The target is the Fec operon regulator FecR from Enterobacteriaceae: MTRVQAGTKGILSFSDKPLGEVIATLSRYRNGVLRCDPAVAGLRLSGTFPLKNTDAILNVIAQTLPVKIQSITRYWINISPL

The starting binder is a nanobody, numbered sequentially along its chain: EVQLVESGGGLVQPGGSLRLSCAASGRTDSINAMGWYRQAPGKGRELVAGIIVSNGGTGYADSVKGRFTISRDNAKNTLYLQMNSLRPEDTAVYYCAFYRKSPYTSSDDGIDYWGQGTLVTVSS

Structure prediction before any mutation:
């Protein structure tokens, strides 16, 4: 019964969370497919990000973790090891 | 539960063609995406092509654009990959995957289904 509030509504916060969990959470707020390879699902991520721009967290993932992001359409994103 | 069985792999010469099939059985009513992956010897698995059910949109890895075509039949229980102009670097085990996205918060959302794979060898 937990929900994000308006001041904190539209905000996702992660504290030392596995990438697999972060990606599963993000996929609920995006149309299409967002999946990560199990080989990178254990990498850890912390941060606070706006829900209205889930691309912001994907950019952080690409810049800070040893992963590559493959997009075969704008609605299908796959995250895999370098 | 969904079971996937790939078929259509084999040995083919460079420049040749193959058509892969992925037959699905079981509960397919909540599948929201379908795709083909491949894994070459000594390499990680990569996404090759996909279809998104809601809008029918298709996409391809750059390495196969213009040569491979993903499609599904009207019954939506079979996924195909038409592979033309095959090259030795296309040699891999090809897997189909179906992705379920549940409309319910407590159900099996995010469950991925995979086939056992079909080997494609492109060699003279």
């Amino acid at each position: 019964m937990t929900r994000v509030q308006a001041g904190t509504k539209g905000i996702l916060s992660f504290s030392d969370k596995p990438l697999g969990e972060v990606i599963a959470t993000l996929s609920r707020y995006r149309n299409g497919v967002l999946r990560c390879d199990p080989a990178v699902a254990g990498l850890r991520l912390s941060g606070t990000f706006p829900l209205k721009n889930t691309d912001a967290i994907l950019n952080v993932i690409a810049q800070t973790l040893p992963v590559k992001i493959q997009s075969i359409t704008r609605y299908w994103i796959n995250i895999s090891p370098l | 539960e969904v079971q996937l069985v790939e078929s259509g792999g084999g040995l083919v010469q460079p420049g040749g063609s193959l058509r892969l099939s992925c037959a699905a059985s079981g509960r397919t009513d909540s599948i929201n995406a379908m795709g083909w992956y491949r894994q070459a010897p000594g390499k990680g698995r990569e996404l090759v092509a996909g279809i998104i059910v809601s809008n029918g949109g298709t996409g391809y890895a750059d390495s196969v654009k213009g040569r491979f075509t993903i499609s599904r039949d009207n019954a939506k229980n079979t996924l195909y990959l038409q592979m033309n102009s095959l090259r030795p670097e296309d040699t891999a085990v090809y897997y189909c995957a179906f992705y379920r996205k549940s409309p319910y918060t407590s159900s099996d959302d995010g469950i991925d289904y995979w086939g056992q794979g079909t080997l494609v060898t492109v060699s003279s």

Every structure described here, and every gain, loss or lack of change, is computed rather than measured.

## Candidate 1: G50A/G110R

The double mutation G50A/G110R, in CDR2 and CDR3, ranks far lower than the starting design, which remains the incumbent. Binder G50 originally grazes target I72 and W76, and binder G110 grazes target R35, but the mutant cannot be placed reliably. The added methyl may crowd the interface, or the new arginine may repel target R35; the paired change cannot separate these possibilities.

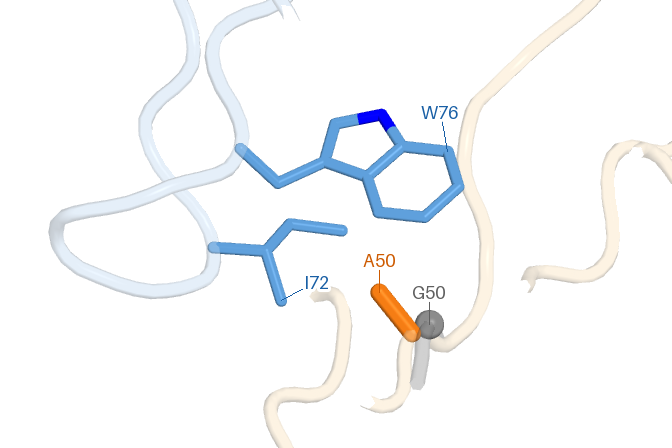
G50A is shown beside target I72 and W76, with the old side chain gray, the new one orange and target residues blue. These views use one predicted model apiece and draw its polar contacts as dashes; only those that persist from model to model count as bonds in the text.

## Candidate 2: N32L

With N32L in CDR1, computed binding is essentially unchanged, and the mutation is not kept. Neither asparagine nor leucine makes a lasting contact with the target, so the extra hydrophobic surface apparently goes unused.

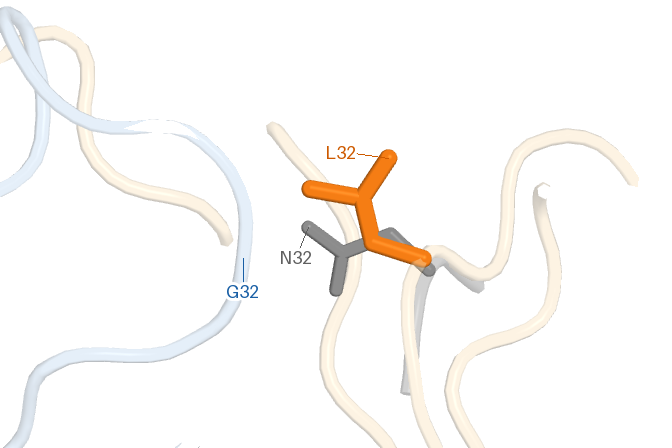
N32L is shown with target G32.

## Candidate 3: G35T

Computed binding goes down sharply with G35T in CDR1. The binder's glycine lightly touches target W76, whereas the threonine variant has no dependable bound arrangement. Threonine branches close to the backbone and probably needs more room than this site offers.

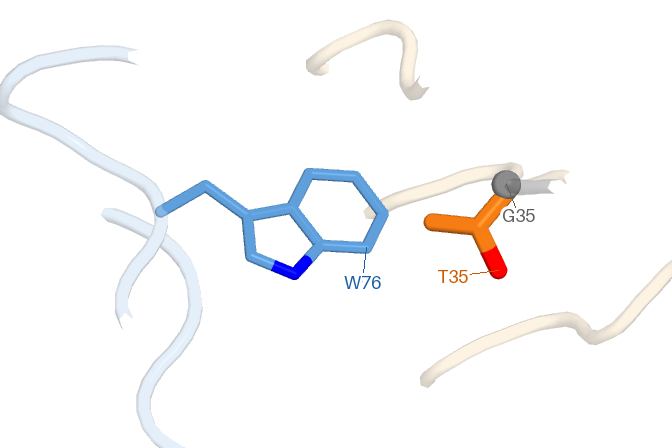
G35T is overlaid on the earlier pose, beside target W76.

## Candidate 4: G50D

G50D in CDR2 ranks far lower than the incumbent. The glycine's faint contacts with target I72 and W76 give way to an uncertain placement of the binder. Aspartate adds both bulk and a charge that is costly to bury, a likely mismatch for these nonpolar neighbours.

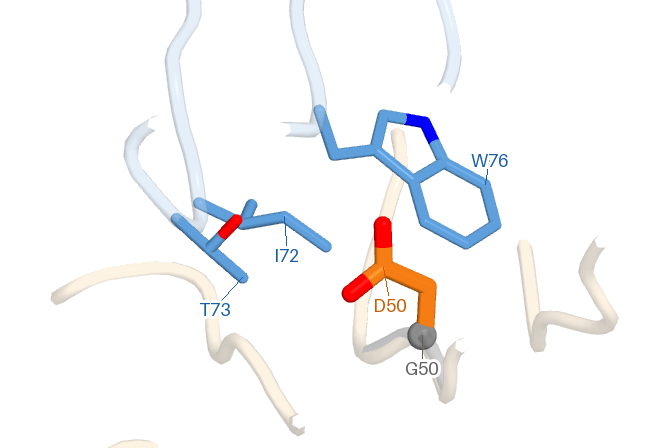
G50D is overlaid on the earlier pose, with target I72, T73 and W76.

## Candidate 5: N32H/G57S

Combining CDR1 and CDR2 mutations, N32H/G57S ranks higher and becomes the incumbent, so both are carried forward. Binder H32 rests against target G32, which the asparagine did not steadily reach, while position 57 remains without stable contact. Elsewhere, binder D108 gains a salt bridge to target R35, and binder I52 loses its packing against target Y75.

A flat histidine ring may suit the exposed backbone of a glycine, although neither mutation is tested alone and the credit cannot be assigned.

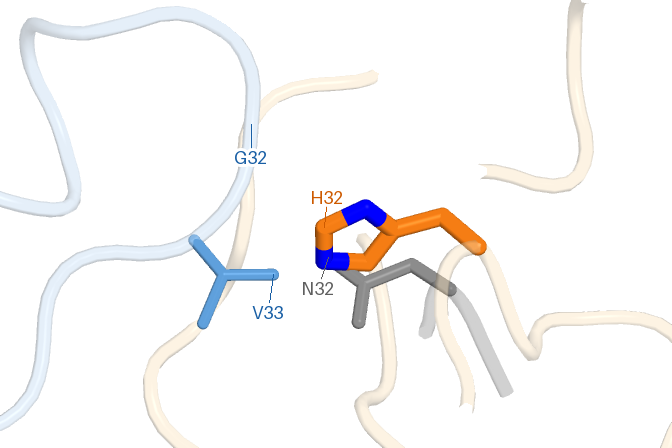
N32H is shown with target G32 and V33.

## Candidate 6: G59L/D109F

G59L/D109F, in CDR2 and CDR3, sends computed binding far down. In the incumbent, binder G59 skims target I72 and T73, and binder D109 only brushes target R28. No trustworthy complex emerges for the mutant. Either large hydrophobic side chain could obstruct the fit, and removing the negative charge might also matter.

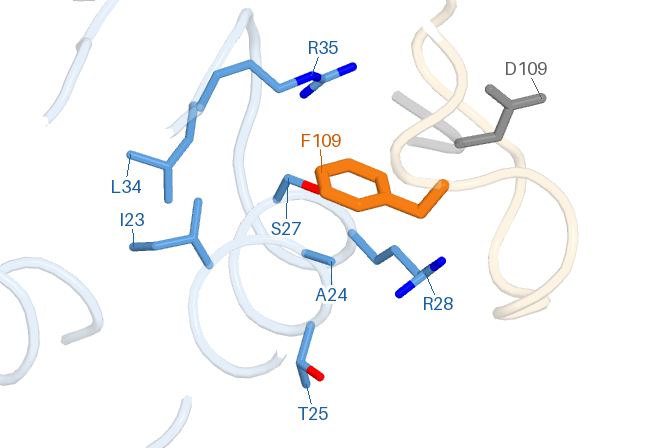
D109F is overlaid on the earlier pose, among target residues including S27, R28 and R35.

## Candidate 7: T58V/G59R

The adjacent CDR2 mutations T58V/G59R rank much lower. Binder T58 lies at the edge of contact with target T73, as does binder G59 with target I72 and T73; the mutant's contacts cannot be determined. Valine keeps roughly the shape of threonine, making the bulky arginine the likelier cause, though the lost hydroxyl may contribute.

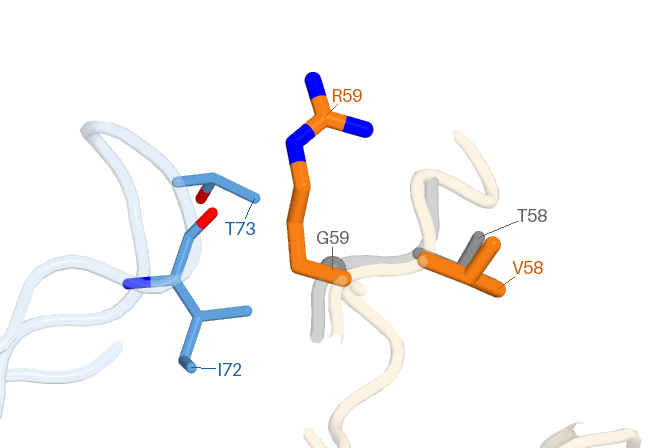
T58V/G59R is shown with target I72 and T73.

## Candidate 8: G59I

When G59I is made alone in CDR2, computed binding goes down steeply. The glycine's light touch on target I72 and T73 is replaced by no credible docking. Every candidate that enlarges binder position 59 fares similarly, suggesting that space matters more here than a hydrophobic match to target I72.

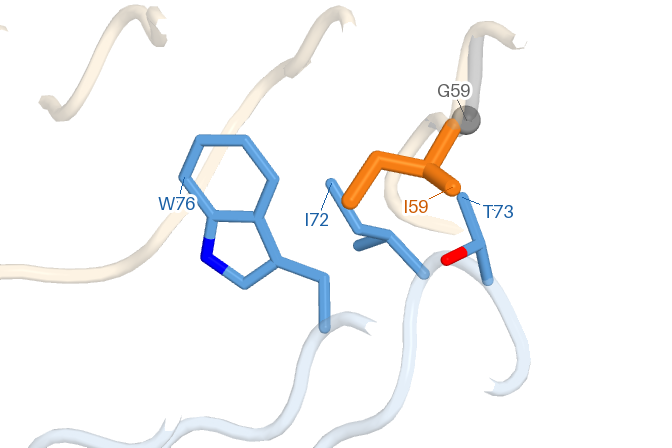
G59I is overlaid on the earlier pose, with target I72, T73 and W76.

## Candidate 9: S57R/I111L

S57R/I111L, in CDR2 and CDR3, ranks lower and is dropped. Unlike the serine, binder R57 just reaches target Y75, while binder L111 loses the isoleucine's slight contact with target R35.

The binder shifts, and its R100 gains a backbone hydrogen bond to target R35. However, its R45 loses a backbone hydrogen bond to target D37, and its D108 loses the salt bridge to target R35. These losses plausibly outweigh the gains.

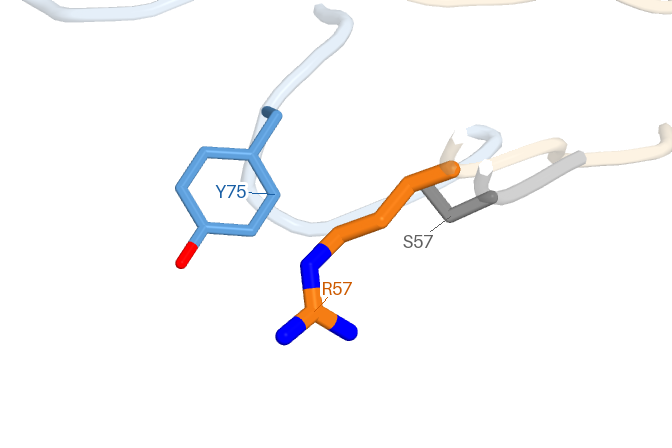
S57R is shown with target Y75.

## Candidate 10: Y99V

Computed binding goes down with Y99V in CDR3. The tyrosine lies against target V33, R35 and W76, and the shorter valine retains only V33 and W76. As the binder moves, its I52 regains target Y75, but its D108 loses the salt bridge to target R35. A looser hold on that arginine, with little compensation elsewhere, may explain the decline.

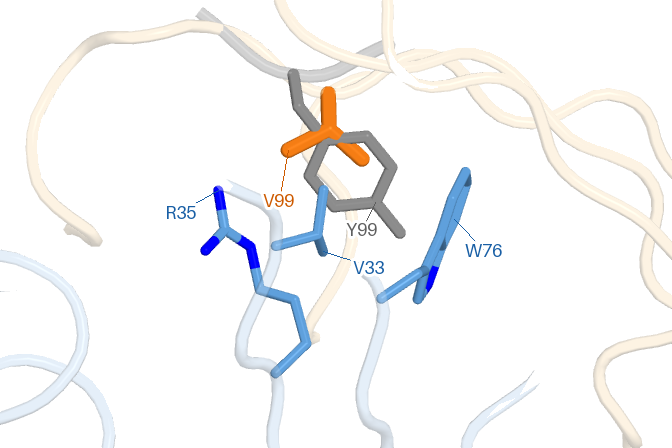
Y99V is shown with target V33, R35 and W76.

## Candidate 11: Y99A/D112G

The CDR3 pair Y99A/D112G ranks about level with the incumbent and is not adopted. Of the tyrosine's partners, alanine keeps only target V33, while glycine gives up the aspartate's packing and salt bridge with target R35. Binder I52 also loses its packing against target W76.

Meanwhile, Y37 in the binder's framework gains a hydrogen bond to target W76 and settles against target W76 and N78, which may offset the losses.

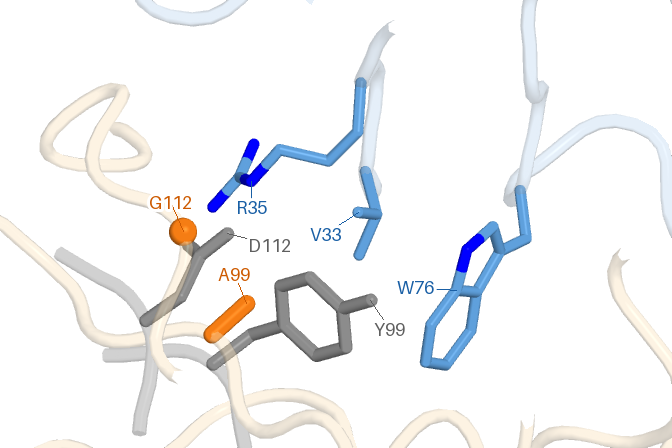
Y99A/D112G is shown with target V33, R35 and W76.

## Candidate 12: H32Y/D109W

H32Y/D109W, in CDR1 and CDR3, leaves computed binding about where it was, and the incumbent stands. Binder Y32 preserves the contact with target G32 and adds a hydrogen bond to target R35. Binder W109 lies against target S27 and R28, where the aspartate made only glancing contact with the latter. The salt bridge between binder D108 and target R35 disappears, perhaps cancelling the benefit of the larger rings.

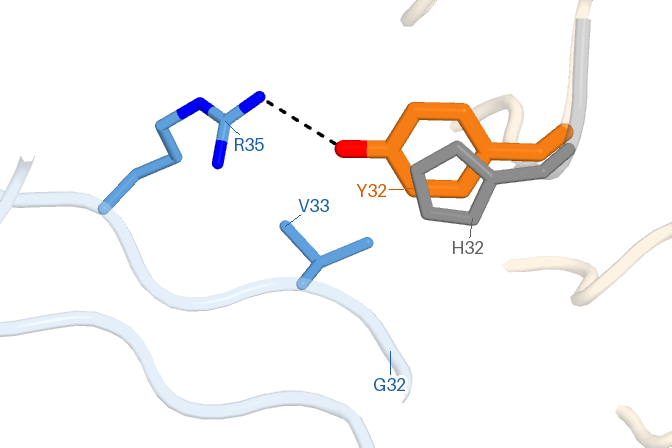
H32Y is shown with target G32, V33 and R35.

## Candidate 13: D112E

Lengthening a CDR3 acid through D112E makes little difference to the ranking, so aspartate stays. Despite its identical charge, glutamate loses the salt bridge to target R35, suggesting that geometry matters. Binder Y99 and D108 also lose their packing and salt bridge, respectively, with that arginine. In possible compensation, binder Y37 meets target R35 and N78 and hydrogen-bonds to target W76.

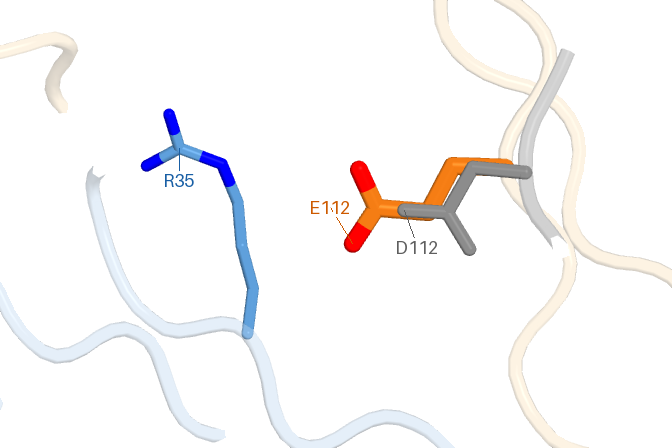
D112E is shown with target R35.

## Candidate 14: G35L/I51V

With G35L/I51V, in CDR1 and CDR2, the design ranks far lower. Both original residues lightly contact target W76, and the mutant has no reliable placement. The valine's effect is not isolated, but the similar result for G35T points to crowding at binder position 35.

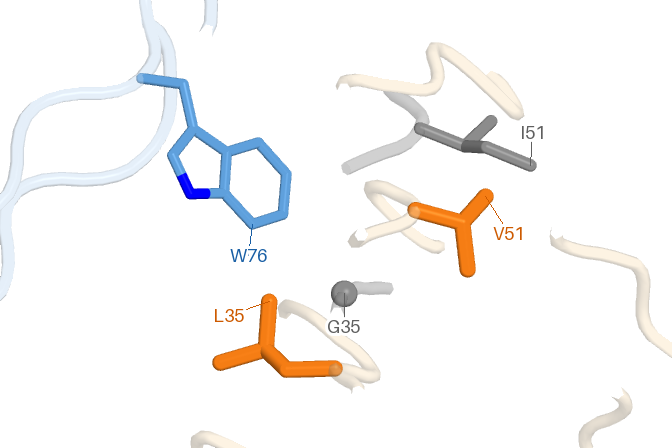
G35L/I51V is shown with target W76.

## Candidate 15: I52F/Y99I

For I52F/Y99I, in CDR2 and CDR3, computed binding goes down by a wide margin. In the incumbent, both residues press against target W76, and binder Y99 also meets target V33 and R35. The mutant complex is too uncertain to interpret. Reshaping both neighbours of the tryptophan may spoil the fit, but neither mutation can be singled out.

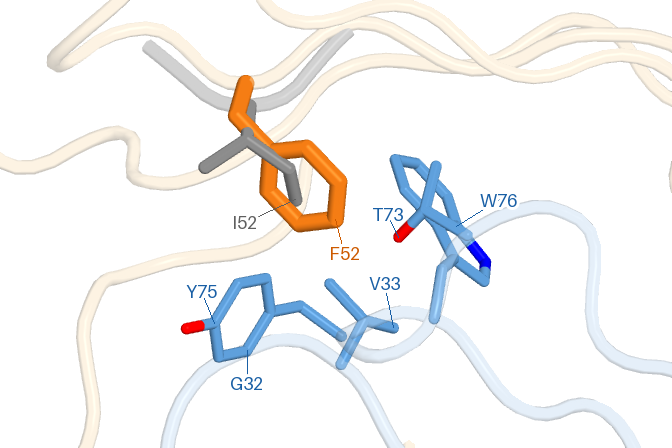
I52F is overlaid on the earlier pose, among target residues including T73, Y75 and W76.

## Candidate 16: Y99K

Y99K in CDR3 ranks higher and becomes the incumbent. Lysine keeps the contact with target V33, presumably through its hydrocarbon stem, but gives up the tyrosine's packing against target R35 and W76. The binder shifts, its Y37 packing against target R35 and N78 and hydrogen-bonding to target W76, while its D108 and D112 lose their salt bridges to target R35.

The new seating may be more favourable overall. However, similar contacts from binder Y37 appear in candidates that merely hold level, so the contacts do not fully explain the gain.

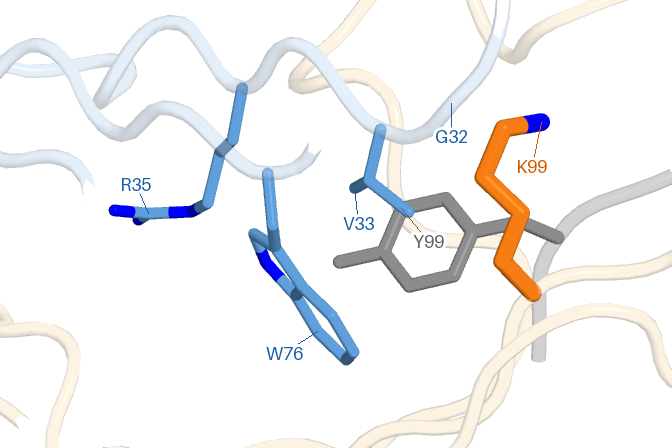
Y99K is shown with target G32, V33, R35 and W76.

## What the predictions favor

The best design carries N32H/G57S/Y99K and ranks far higher than the start: EVQLVESGGGLVQPGGSLRLSCAASGRTDSIHAMGWYRQAPGKGRELVAGIIVSNGSTGYADSVKGRFTISRDNAKNTLYLQMNSLRPEDTAVYYCAFKRKSPYTSSDDGIDYWGQGTLVTVSS

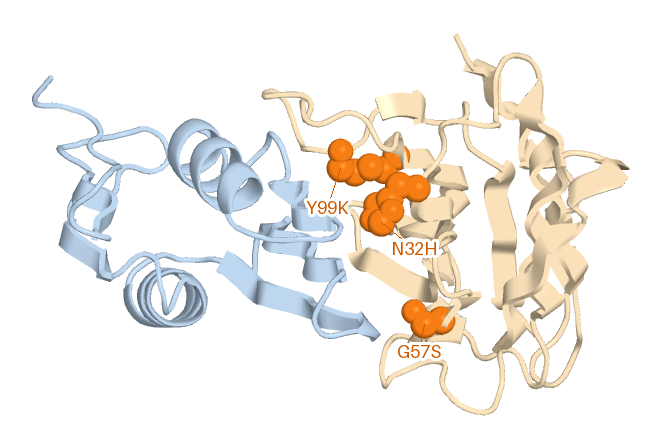
The final complex shows the target in pale blue and the binder in pale orange, with side chains that differ from the start as orange spheres.

The final interface, predicted with moderate confidence, lies mainly on the target's strands around R35 and W76. The predictions favor nonpolar side chains near target W76, supplied by binder A33, L47 and I52, together with a hydrogen-bonding aromatic at binder Y37. The binder's framework also provides backbone hydrogen bonds, linking its L47 to target Q70 and its R45 to target R35, D37 and N78.

Target R35 is flanked by binder Y37, I111 and W114, and by binder R45 despite their like charges. An acid at binder position 109 supplies its salt bridge, while that residue's backbone pairs with target C36. Among the tested changes, the predictions favor lysine over tyrosine or valine at binder position 99, and binder H32 and S57 as a pair.

The clearest thing to avoid is added bulk at binder positions 35, 50 and 59. Every candidate that replaces any of these glycines ranks far lower, probably because their small size lets the binder approach target I72, T73 and W76.